A minibinder against the strand edge of TsaE

The surface covered by this binder was an exposed β-strand edge on TsaE, a tRNA threonylcarbamoyladenosine biosynthesis protein from Alphaproteobacteria. Beside the strand lay a loop presenting a proline and a phenylalanine, and a helical stretch bearing glutamates.

Target sequence: MATLLPDDAATAALGAELAADLAPGDLVLLEGDLGAGKTALARAIIRSLAGDPLLDVPSPTFALVQPYDTPRGPVLHADLYRLGDPREVEELGLLDNPEAIVLVEWAERAPEIVAAATLVVALAIPPGGEGRLVSVTRPQS

Starting minibinder, 66 residues: SPLVRMRFTLRYRGDRVIVQVDATRRRTGRVARGVYLVEAADFRSDAEITAFIRDNTESYFERLLR

Co-folded model of the target and the binder:
Amino acid sequence: MATLLPDDAATAALGAELAADLAPGDLVLLEGDLGAGKTALARAIIRSLAGDPLLDVPSPTFALVQPYDTPRGPVLHADLYRLGDPREVEELGLLDNPEAIVLVEWAERAPEIVAAATLVVALAIPPGGEGRLVSVTRPQS
Amino acid sequence: SPLVRMRFTLRYRGDRVIVQVDATRRRTGRVARGVYLVEAADFRSDAEITAFIRDNTESYFERLLR
Repeated sequence: MATLLPDDAATAALGAELAADLAPGDLVLLEGDLGAGKTALARAIIRSLAGDPLLDVPSPTFALVQPYDTPRGPVLHADLYRLGDPREVEELGLLDNPEAIVLVEWAERAPEIVAAATLVVALAIPPGGEGRLVSVTRPQS
Repeated sequence: SPLVRMRFTLRYRGDRVIVQVDATRRRTGRVARGVYLVEAADFRSDAEITAFIRDNTESYFERLLR
């Protein structure tokens, strides 16, 4: 069931809700097309986990994995859009860090990451282009 | 940086270079790892790639590893 996020405040509220439910070892897939809001949601989740709504969450175009230190432990934000070879994913440390919460954009480029997911958040742009549609799923183990 | 030590590992993948940064806070020993990707053609050497990544991430790791 998809829910409408009408604006940035709704995205922040969802980020806080998801952050409250996350724990070390969780691997979250942020799915959706370019511009669907994946990075904005990742930022909201990270800020809530850090307890800092103004935390600088940089997304430089050259970053594949950015680390964060939070009261909930390490958080890794990965963007695999530019990943060329799925075998390179082992070098990113996303699966070797069970004390971390991992947020992954464009995970379909790395089947091992998809297989390890504990939460899937899918974002879409609704007809008319305003706001975002979101669905949240916990994959069966 | 007098605050963090940064170790760079470069892996060439076609026209791209994957740069792993292992940062350590010198005073506390706290560590973090970032991973970055650059176009090989934009740089003349490993040293130039390393300098670019250091210049664009050092302050971030200093803040991160307080």

All structures here, and all gains, losses and neutral effects, were computational estimates rather than measurements.

The binder's third strand paired with the target's edge, with binder V35 and L37 making backbone hydrogen bonds to target F62, L64 and V65. The binder's helix covered target F62, P58, P67 and Y68, while arginines on its first strand formed salt bridges with target E88 and E91. Each candidate was made from the best design so far, called the baseline, and compared with it. Replacements always refer to the binder.

1. Binding to the target after I18H+L64R was predicted to be reduced. On the second strand, histidine kept the isoleucine's contact with target E88 and added hydrogen bonds to E88 and E91. In the helix, leucine had rested against target P67, Y68 and D69; arginine retained Y68 but shifted toward L55 and D56. Losing nonpolar cover over the proline may have outweighed the new hydrogen bonds, although neither replacement was tested alone.

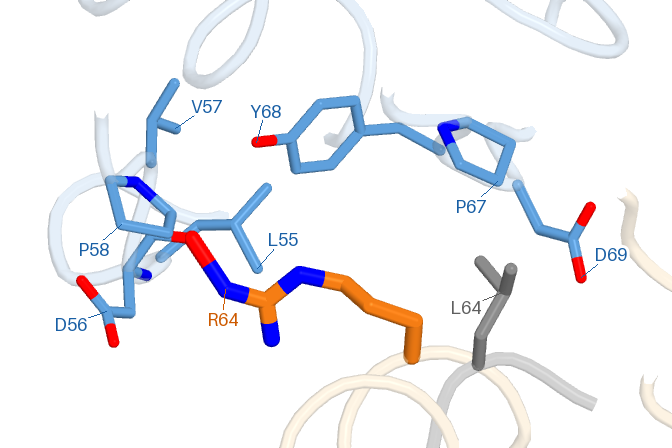
L64R near target L55, D56, P67, Y68 and D69, with the old side chain gray, the new one orange and target residues blue. Each close-up shows one of several predicted models, with close polar atoms joined by dashes; only those that persist from model to model count as bonds in the text.

2. Predicted binding after L37W was about the same. Like the leucine, this third-strand tryptophan paired with the backbone of target F62 and touched L64 and R82. It added packing against target F62 and a hydrogen bond to the T61 backbone, while binder I18 lost touch with target E88. The site apparently had room for a large ring without rewarding it, and leucine stayed.

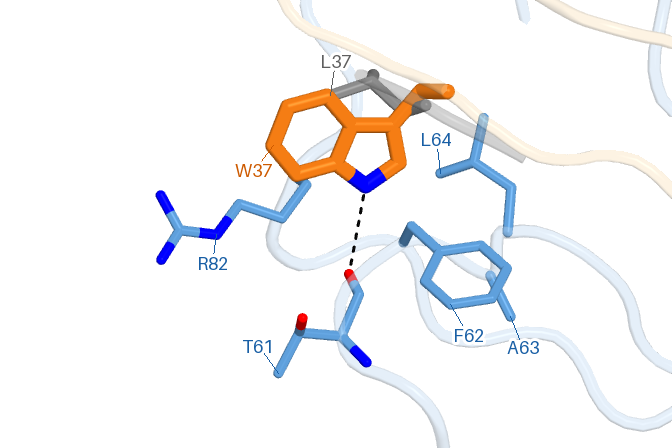
L37W beside target T61, F62, L64 and R82.

3. With G34V, computed binding deteriorated sharply versus the baseline. This third-strand glycine had only grazed target V65 and P67, and the valine variant could not be placed reliably on the target. Glycine has no side chain, so it probably allowed a close approach that a branched residue obstructed. A position can matter for the space it leaves.

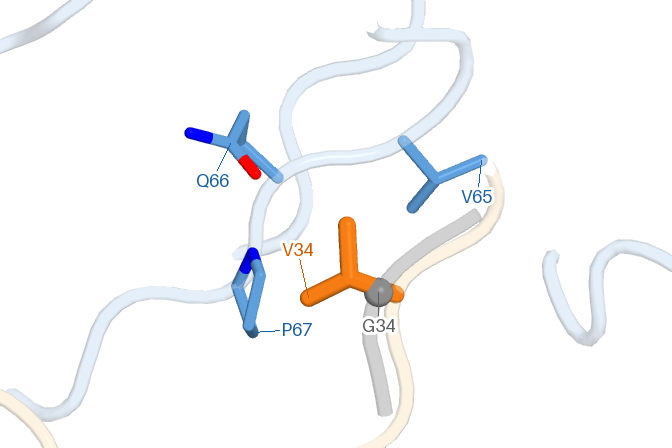
G34V overlaid on the baseline's pose, with target V65, Q66 and P67.

4. Given L37Y+Y60L, modelled binding to the target dropped. Tyrosine at 37 behaved much as tryptophan had, keeping the strand pairing and reaching the backbone of target T61. In the helix, binder Y60 had lain across target P58, P67 and Y68 and hydrogen-bonded to the P67 backbone, whereas leucine reached only P58. Since a large ring had been tolerated at 37, the shrunken helix contact was the likelier cause.

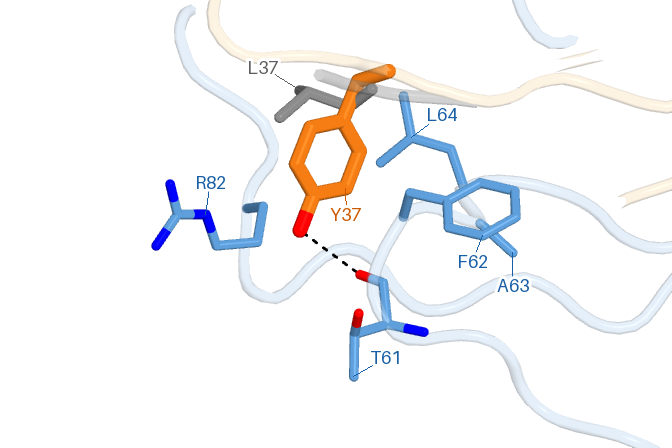
L37Y beside target T61, F62, L64 and R82.

5. The Y36D+L64R candidate was predicted to bind far less strongly than the baseline. Binder Y36, on the pairing strand, had contacted target F62, A63 and Q66 and hydrogen-bonded to Q66. No dependable arrangement of the new complex emerged. L64R had appeared in the milder setback of candidate 1, which cast suspicion on the aspartate, a short, charged residue ill suited to covering the tyrosine's patch.

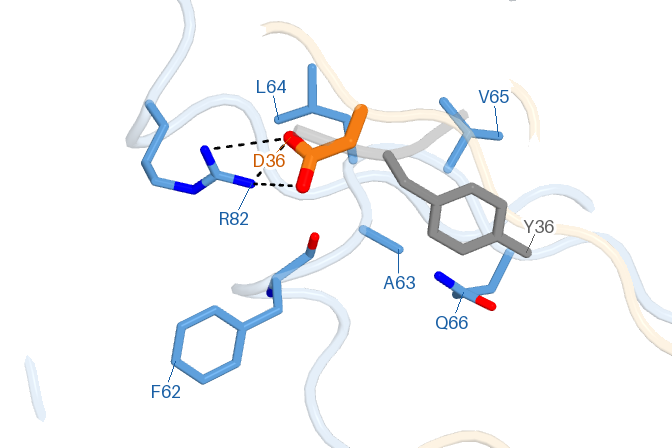
Y36D with target F62, A63 and Q66.

6. Relative to the baseline, V35L+T57V made the predicted interaction stronger. Leucine at 35 preserved the backbone bonds to target L64 and V65 and the packing against V65 and L92, though it no longer leaned on target L64. Helix position 57 only brushed target F62 before and after, and binder Y60 gained contact with target Q66. A longer side chain at 35 or a less polar one at 57 may have helped, but the contacts did not settle it. Both replacements entered the baseline.

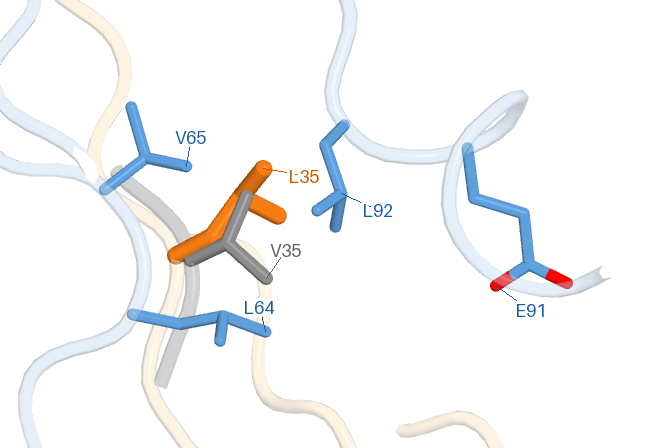
V35L among target L64, V65, E91 and L92.

7. Binding to the target after R16N+Y60V was computed to be reduced. Binder R16, on the second strand, had formed a salt bridge with target E88, while asparagine found no lasting partner. Valine at 60 kept target P58 but gave up Q66, Y68 and the hydrogen bond to the P67 backbone. Either loss could have been responsible, and closer contact between binder V57 and target F62 evidently did not compensate.

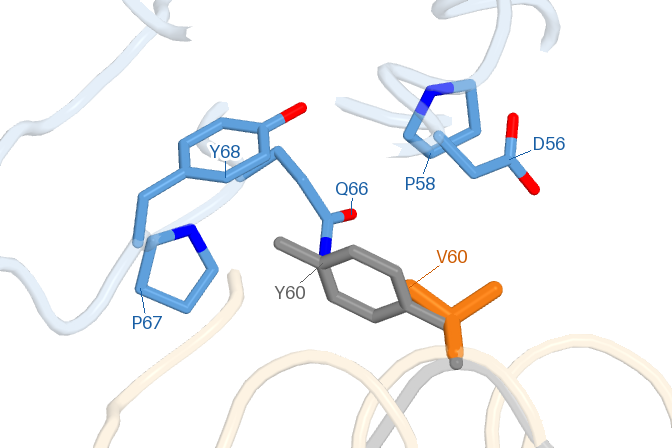
Y60V facing target P58, Q66, P67 and Y68.

8. Expected binding after R13N+Y60S was roughly the same. On the first strand, asparagine exchanged the arginine's salt bridge with target E91 for a hydrogen bond to E88. Serine at 60 scarcely reached target P58, and binder Y36 let go of target Q66. Elsewhere, binder R16, I18 and R66 gained contacts with target R82, L64 and D69, respectively. These may have offset the losses, so a ring at 60 was not indispensable in every setting. Neither replacement was kept.

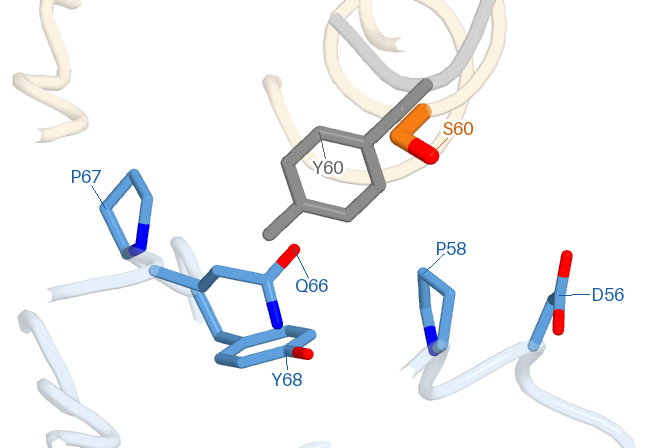
Y60S facing target P58, Q66, P67 and Y68.

9. With V31A+L35H, predicted binding improved over the baseline. Position 31, earlier on the third strand, had no persistent target contact as either residue. Histidine at 35 retained the leucine's strand pairing and its packing against target V65 and L92, and added a hydrogen bond to the backbone of target E91. Binder I18 also regained target E88. A ring able both to pack and to hydrogen-bond plausibly suited this partly polar site, though an indirect effect of the alanine remained possible. Both were carried forward.

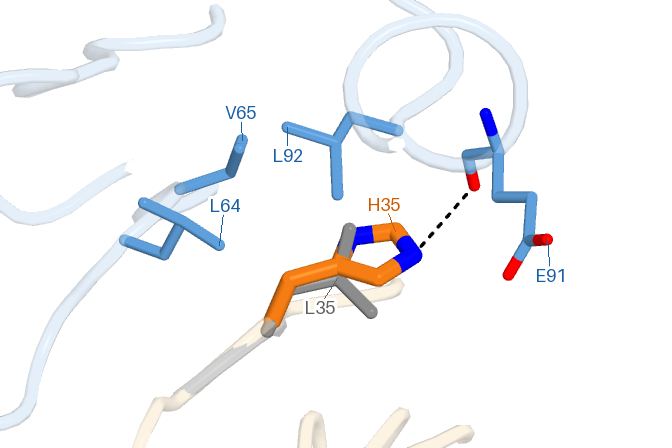
L35H among target L64, V65, E91 and L92.

10. Given R11P+Y36R, computed binding dropped steeply. The baseline had a salt bridge from first-strand R11 to target E91, and the binder's Y36 ring against target F62, A63 and Q66. The candidate yielded no trustworthy bound structure. Proline lacks the backbone amide hydrogen used in sheet pairing, and arginine is a flexible, charged substitute for a ring, so either could have done the damage.

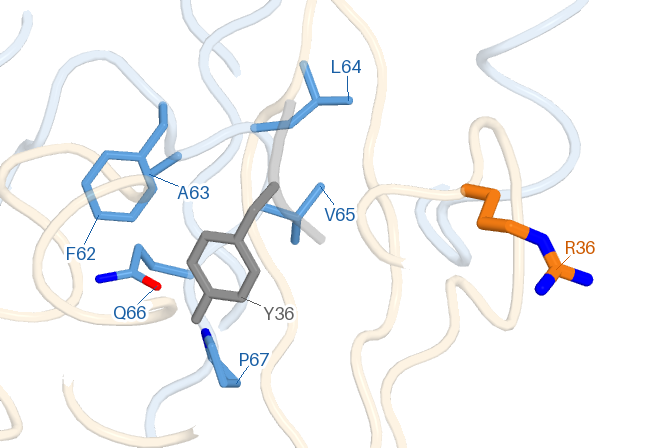
Y36R overlaid on the baseline's pose, with target F62, A63 and Q66.

11. The R30K+Y36F candidate was modelled as binding much less strongly than the baseline. Lysine on the third strand preserved the arginine's salt bridge to target D69, although binder L64 lost contact with that aspartate. Phenylalanine still lay against target F62 and A63 but neither touched nor hydrogen-bonded to Q66. This suggested an important role for the tyrosine hydroxyl, with the caveat that Y36F was not tested alone.

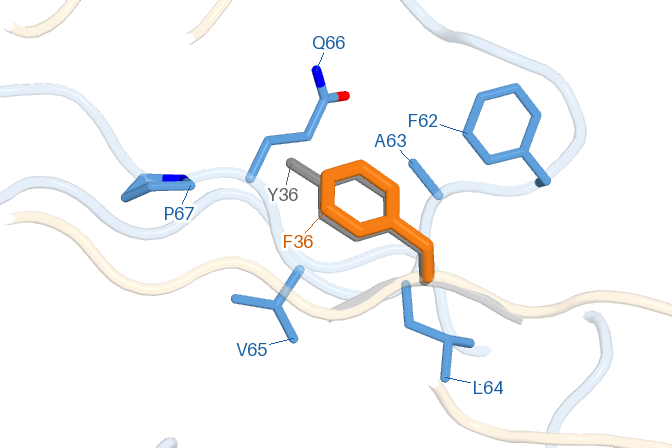
Y36F with target F62, A63 and Q66.

12. Relative to the baseline, H35V+V57T made the predicted interaction weaker. Both positions had returned to their starting residues. Valine maintained the strand pairing but could not hydrogen-bond to the backbone of target E91, and threonine remained at the fringe of target F62. The reversal agreed with candidates 6 and 9 without separating the two positions.

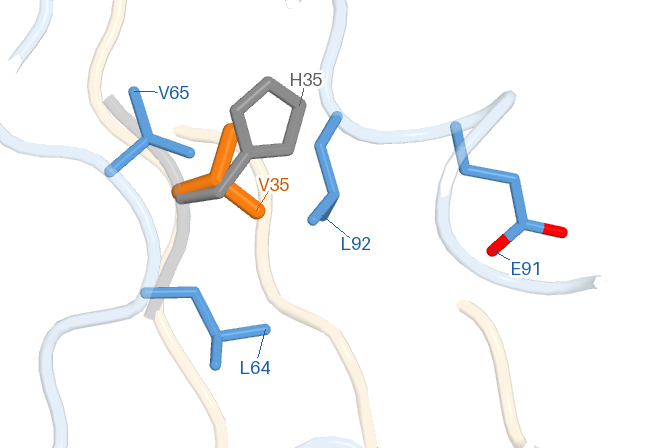
H35V among target L64, V65, E91 and L92.

13. Binding to the target after I53P was predicted to be greatly reduced. Binder I53 had been one of the helix residues gathered around target F62, and with proline the binder's placement became uncertain. Proline interrupts a helix's backbone hydrogen bonds, so it probably disturbed the neighbouring residues as well as removing the isoleucine's own contact.

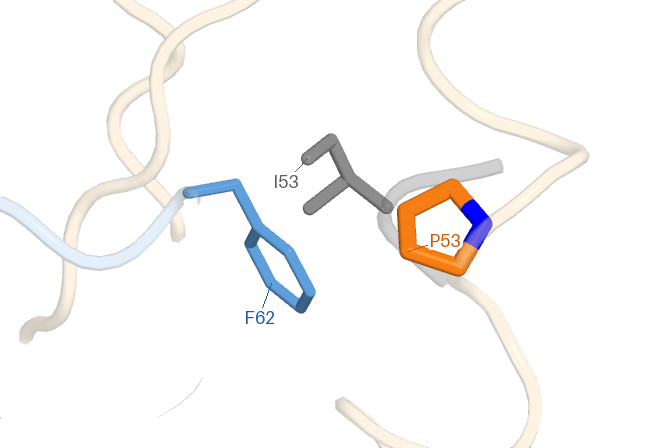
I53P overlaid on the baseline's pose, with target F62.

14. Modelled binding after Y60F was stronger. Removing the hydroxyl cost the hydrogen bond to the backbone of target P67, but the ring stayed against P58, P67 and Y68 and also met Q66. This proline-rich patch seemed to value a well-seated nonpolar ring above that bond, perhaps because a hydroxyl must shed water to enter an interface. F60 became part of the baseline.

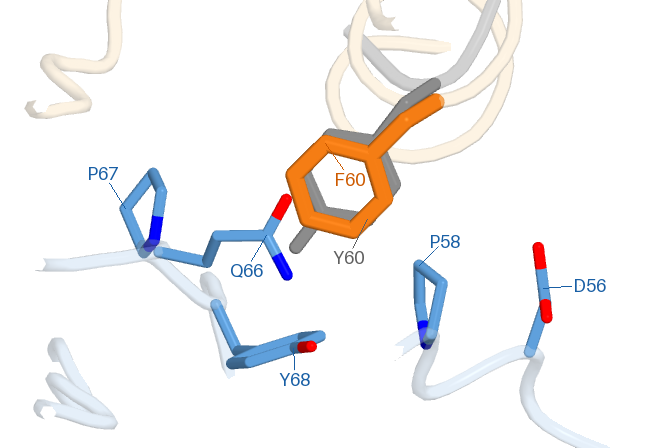
Y60F facing target P58, Q66, P67 and Y68.

15. With F60V, expected binding deteriorated versus the baseline. Valine touched only target P58, losing the phenylalanine's contacts with Q66, P67 and Y68. As a lone replacement, it indicated that being hydrophobic was not enough here and that the ring's reach probably mattered. It also supported the suspicion about position 60 in candidates 4 and 7.

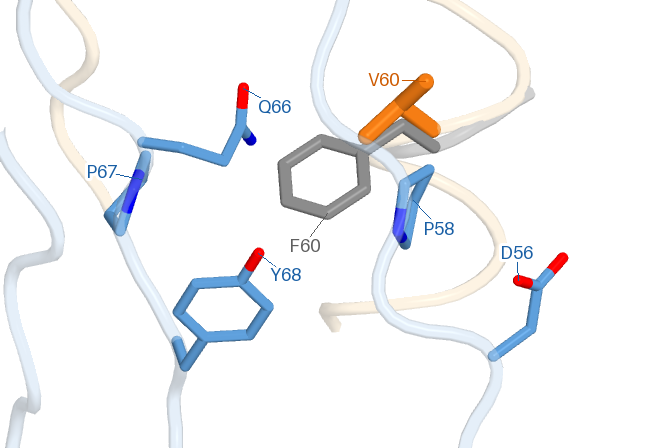
F60V facing target P58, Q66, P67 and Y68.

16. Given R63V, predicted binding stayed about level. The arginine, near the end of the binder's helix, had formed a salt bridge with target D56, and valine made no sustained contact. Charge pairs at an interface's rim often contribute little because water competes for both partners, which may have applied here. The baseline kept R63.

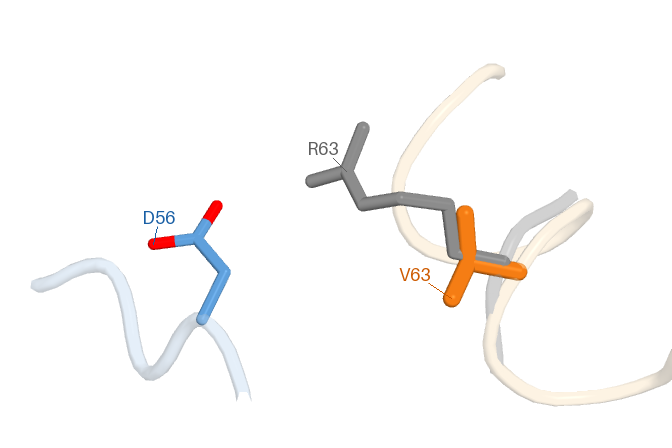
R63V opposite target D56.

17. The F52H candidate was computed to bind less strongly than the baseline. Binder F52, in the helix, had rested against target F62; histidine did not hold that contact, although binder V57 gained one there. The smaller, more polar ring was presumably a poorer partner for phenylalanine, whose side chain offers no conventional hydrogen bond in return.

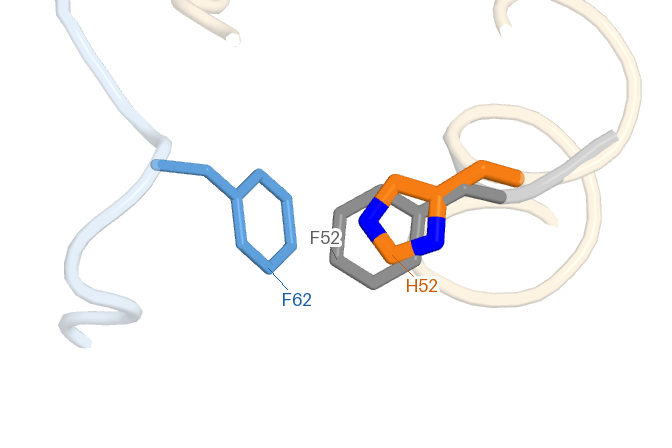
F52H next to target F62.

18. Relative to the baseline, F52W+F60A made the modelled interaction weaker. Tryptophan maintained the contact with target F62, but alanine lost the whole patch formed by target P58, Q66, P67 and Y68. Binder Y36 also parted from target Q66, and binder L37 from target L64. Removing the ring at 60 was the likelier cause, leaving the tryptophan's own effect unknown.

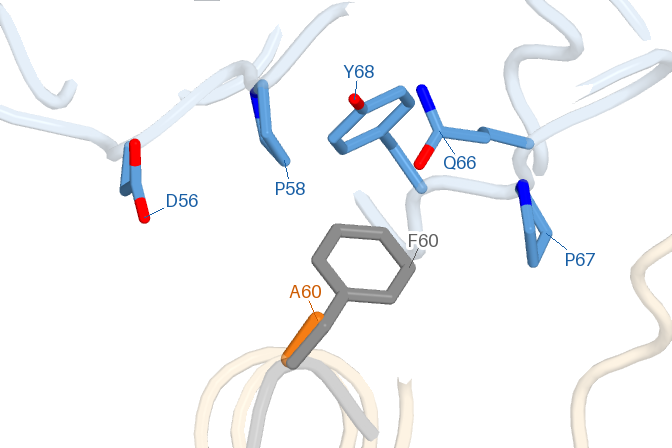
F60A facing target P58, Q66, P67 and Y68.

19. Binding to the target after L37E+L64W was predicted to be severely reduced. Glutamate kept the strand pairing and gained a salt bridge with target R82, but placed a charge against nonpolar target L64. Tryptophan in the binder's helix kept target Y68 and traded P67 for L55. Binder I18 lost target E88, binder H35 its hydrogen bond to target E91, and binder R63 its salt bridge. Partly burying a charge, adding bulk, or both may have unsettled the wider interface.

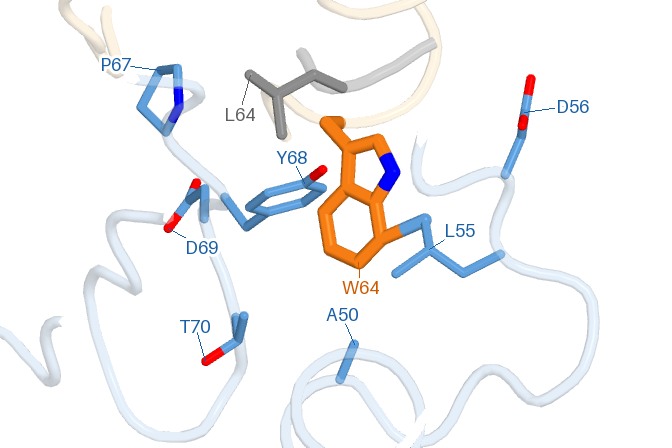
L64W near target L55, D56, P67 and Y68.

The best design overall was candidate 14, which carried V31A+V35H+T57V+Y60F relative to the start. It was predicted to bind far better than the starting design, and its interface was modelled with confidence.

Final sequence: SPLVRMRFTLRYRGDRVIVQVDATRRRTGRAARGHYLVEAADFRSDAEITAFIRDNVESFFERLLR

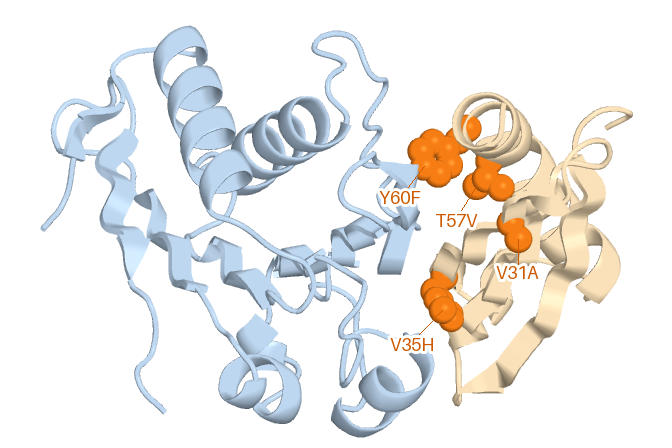
The final complex, with the target pale blue, the binder pale orange and the side chains that differ from the start as orange spheres.

The predictions favored a binder whose third strand paired closely with the target's edge. That meant glycine at 34, histidine at 35 to pack against target V65 and L92 while bonding to the E91 backbone, and tyrosine at 36 to reach target Q66. Every candidate lacking that tyrosine fared far worse, though each carried a second replacement. Leucine sufficed at 37, where tryptophan was also tolerated.

On the binder's helix, the predictions favored nonpolar cover: F52 and I53 around target F62, phenylalanine at 60 across target P58, Q66, P67 and Y68, and probably leucine at 64. Binder A31 and V57 accompanied gains but were never assessed alone, and the salt bridge from binder R63 was dispensable. The replacements to avoid were added bulk at 34, proline within the helix and probably the strands, histidine at 52, possibly a charge at 37, and small residues at 60, which broke even only once, alongside R13N. Extra hydrogen bonds or salt bridges did not guarantee better predicted binding, and looked most useful when the existing packing survived.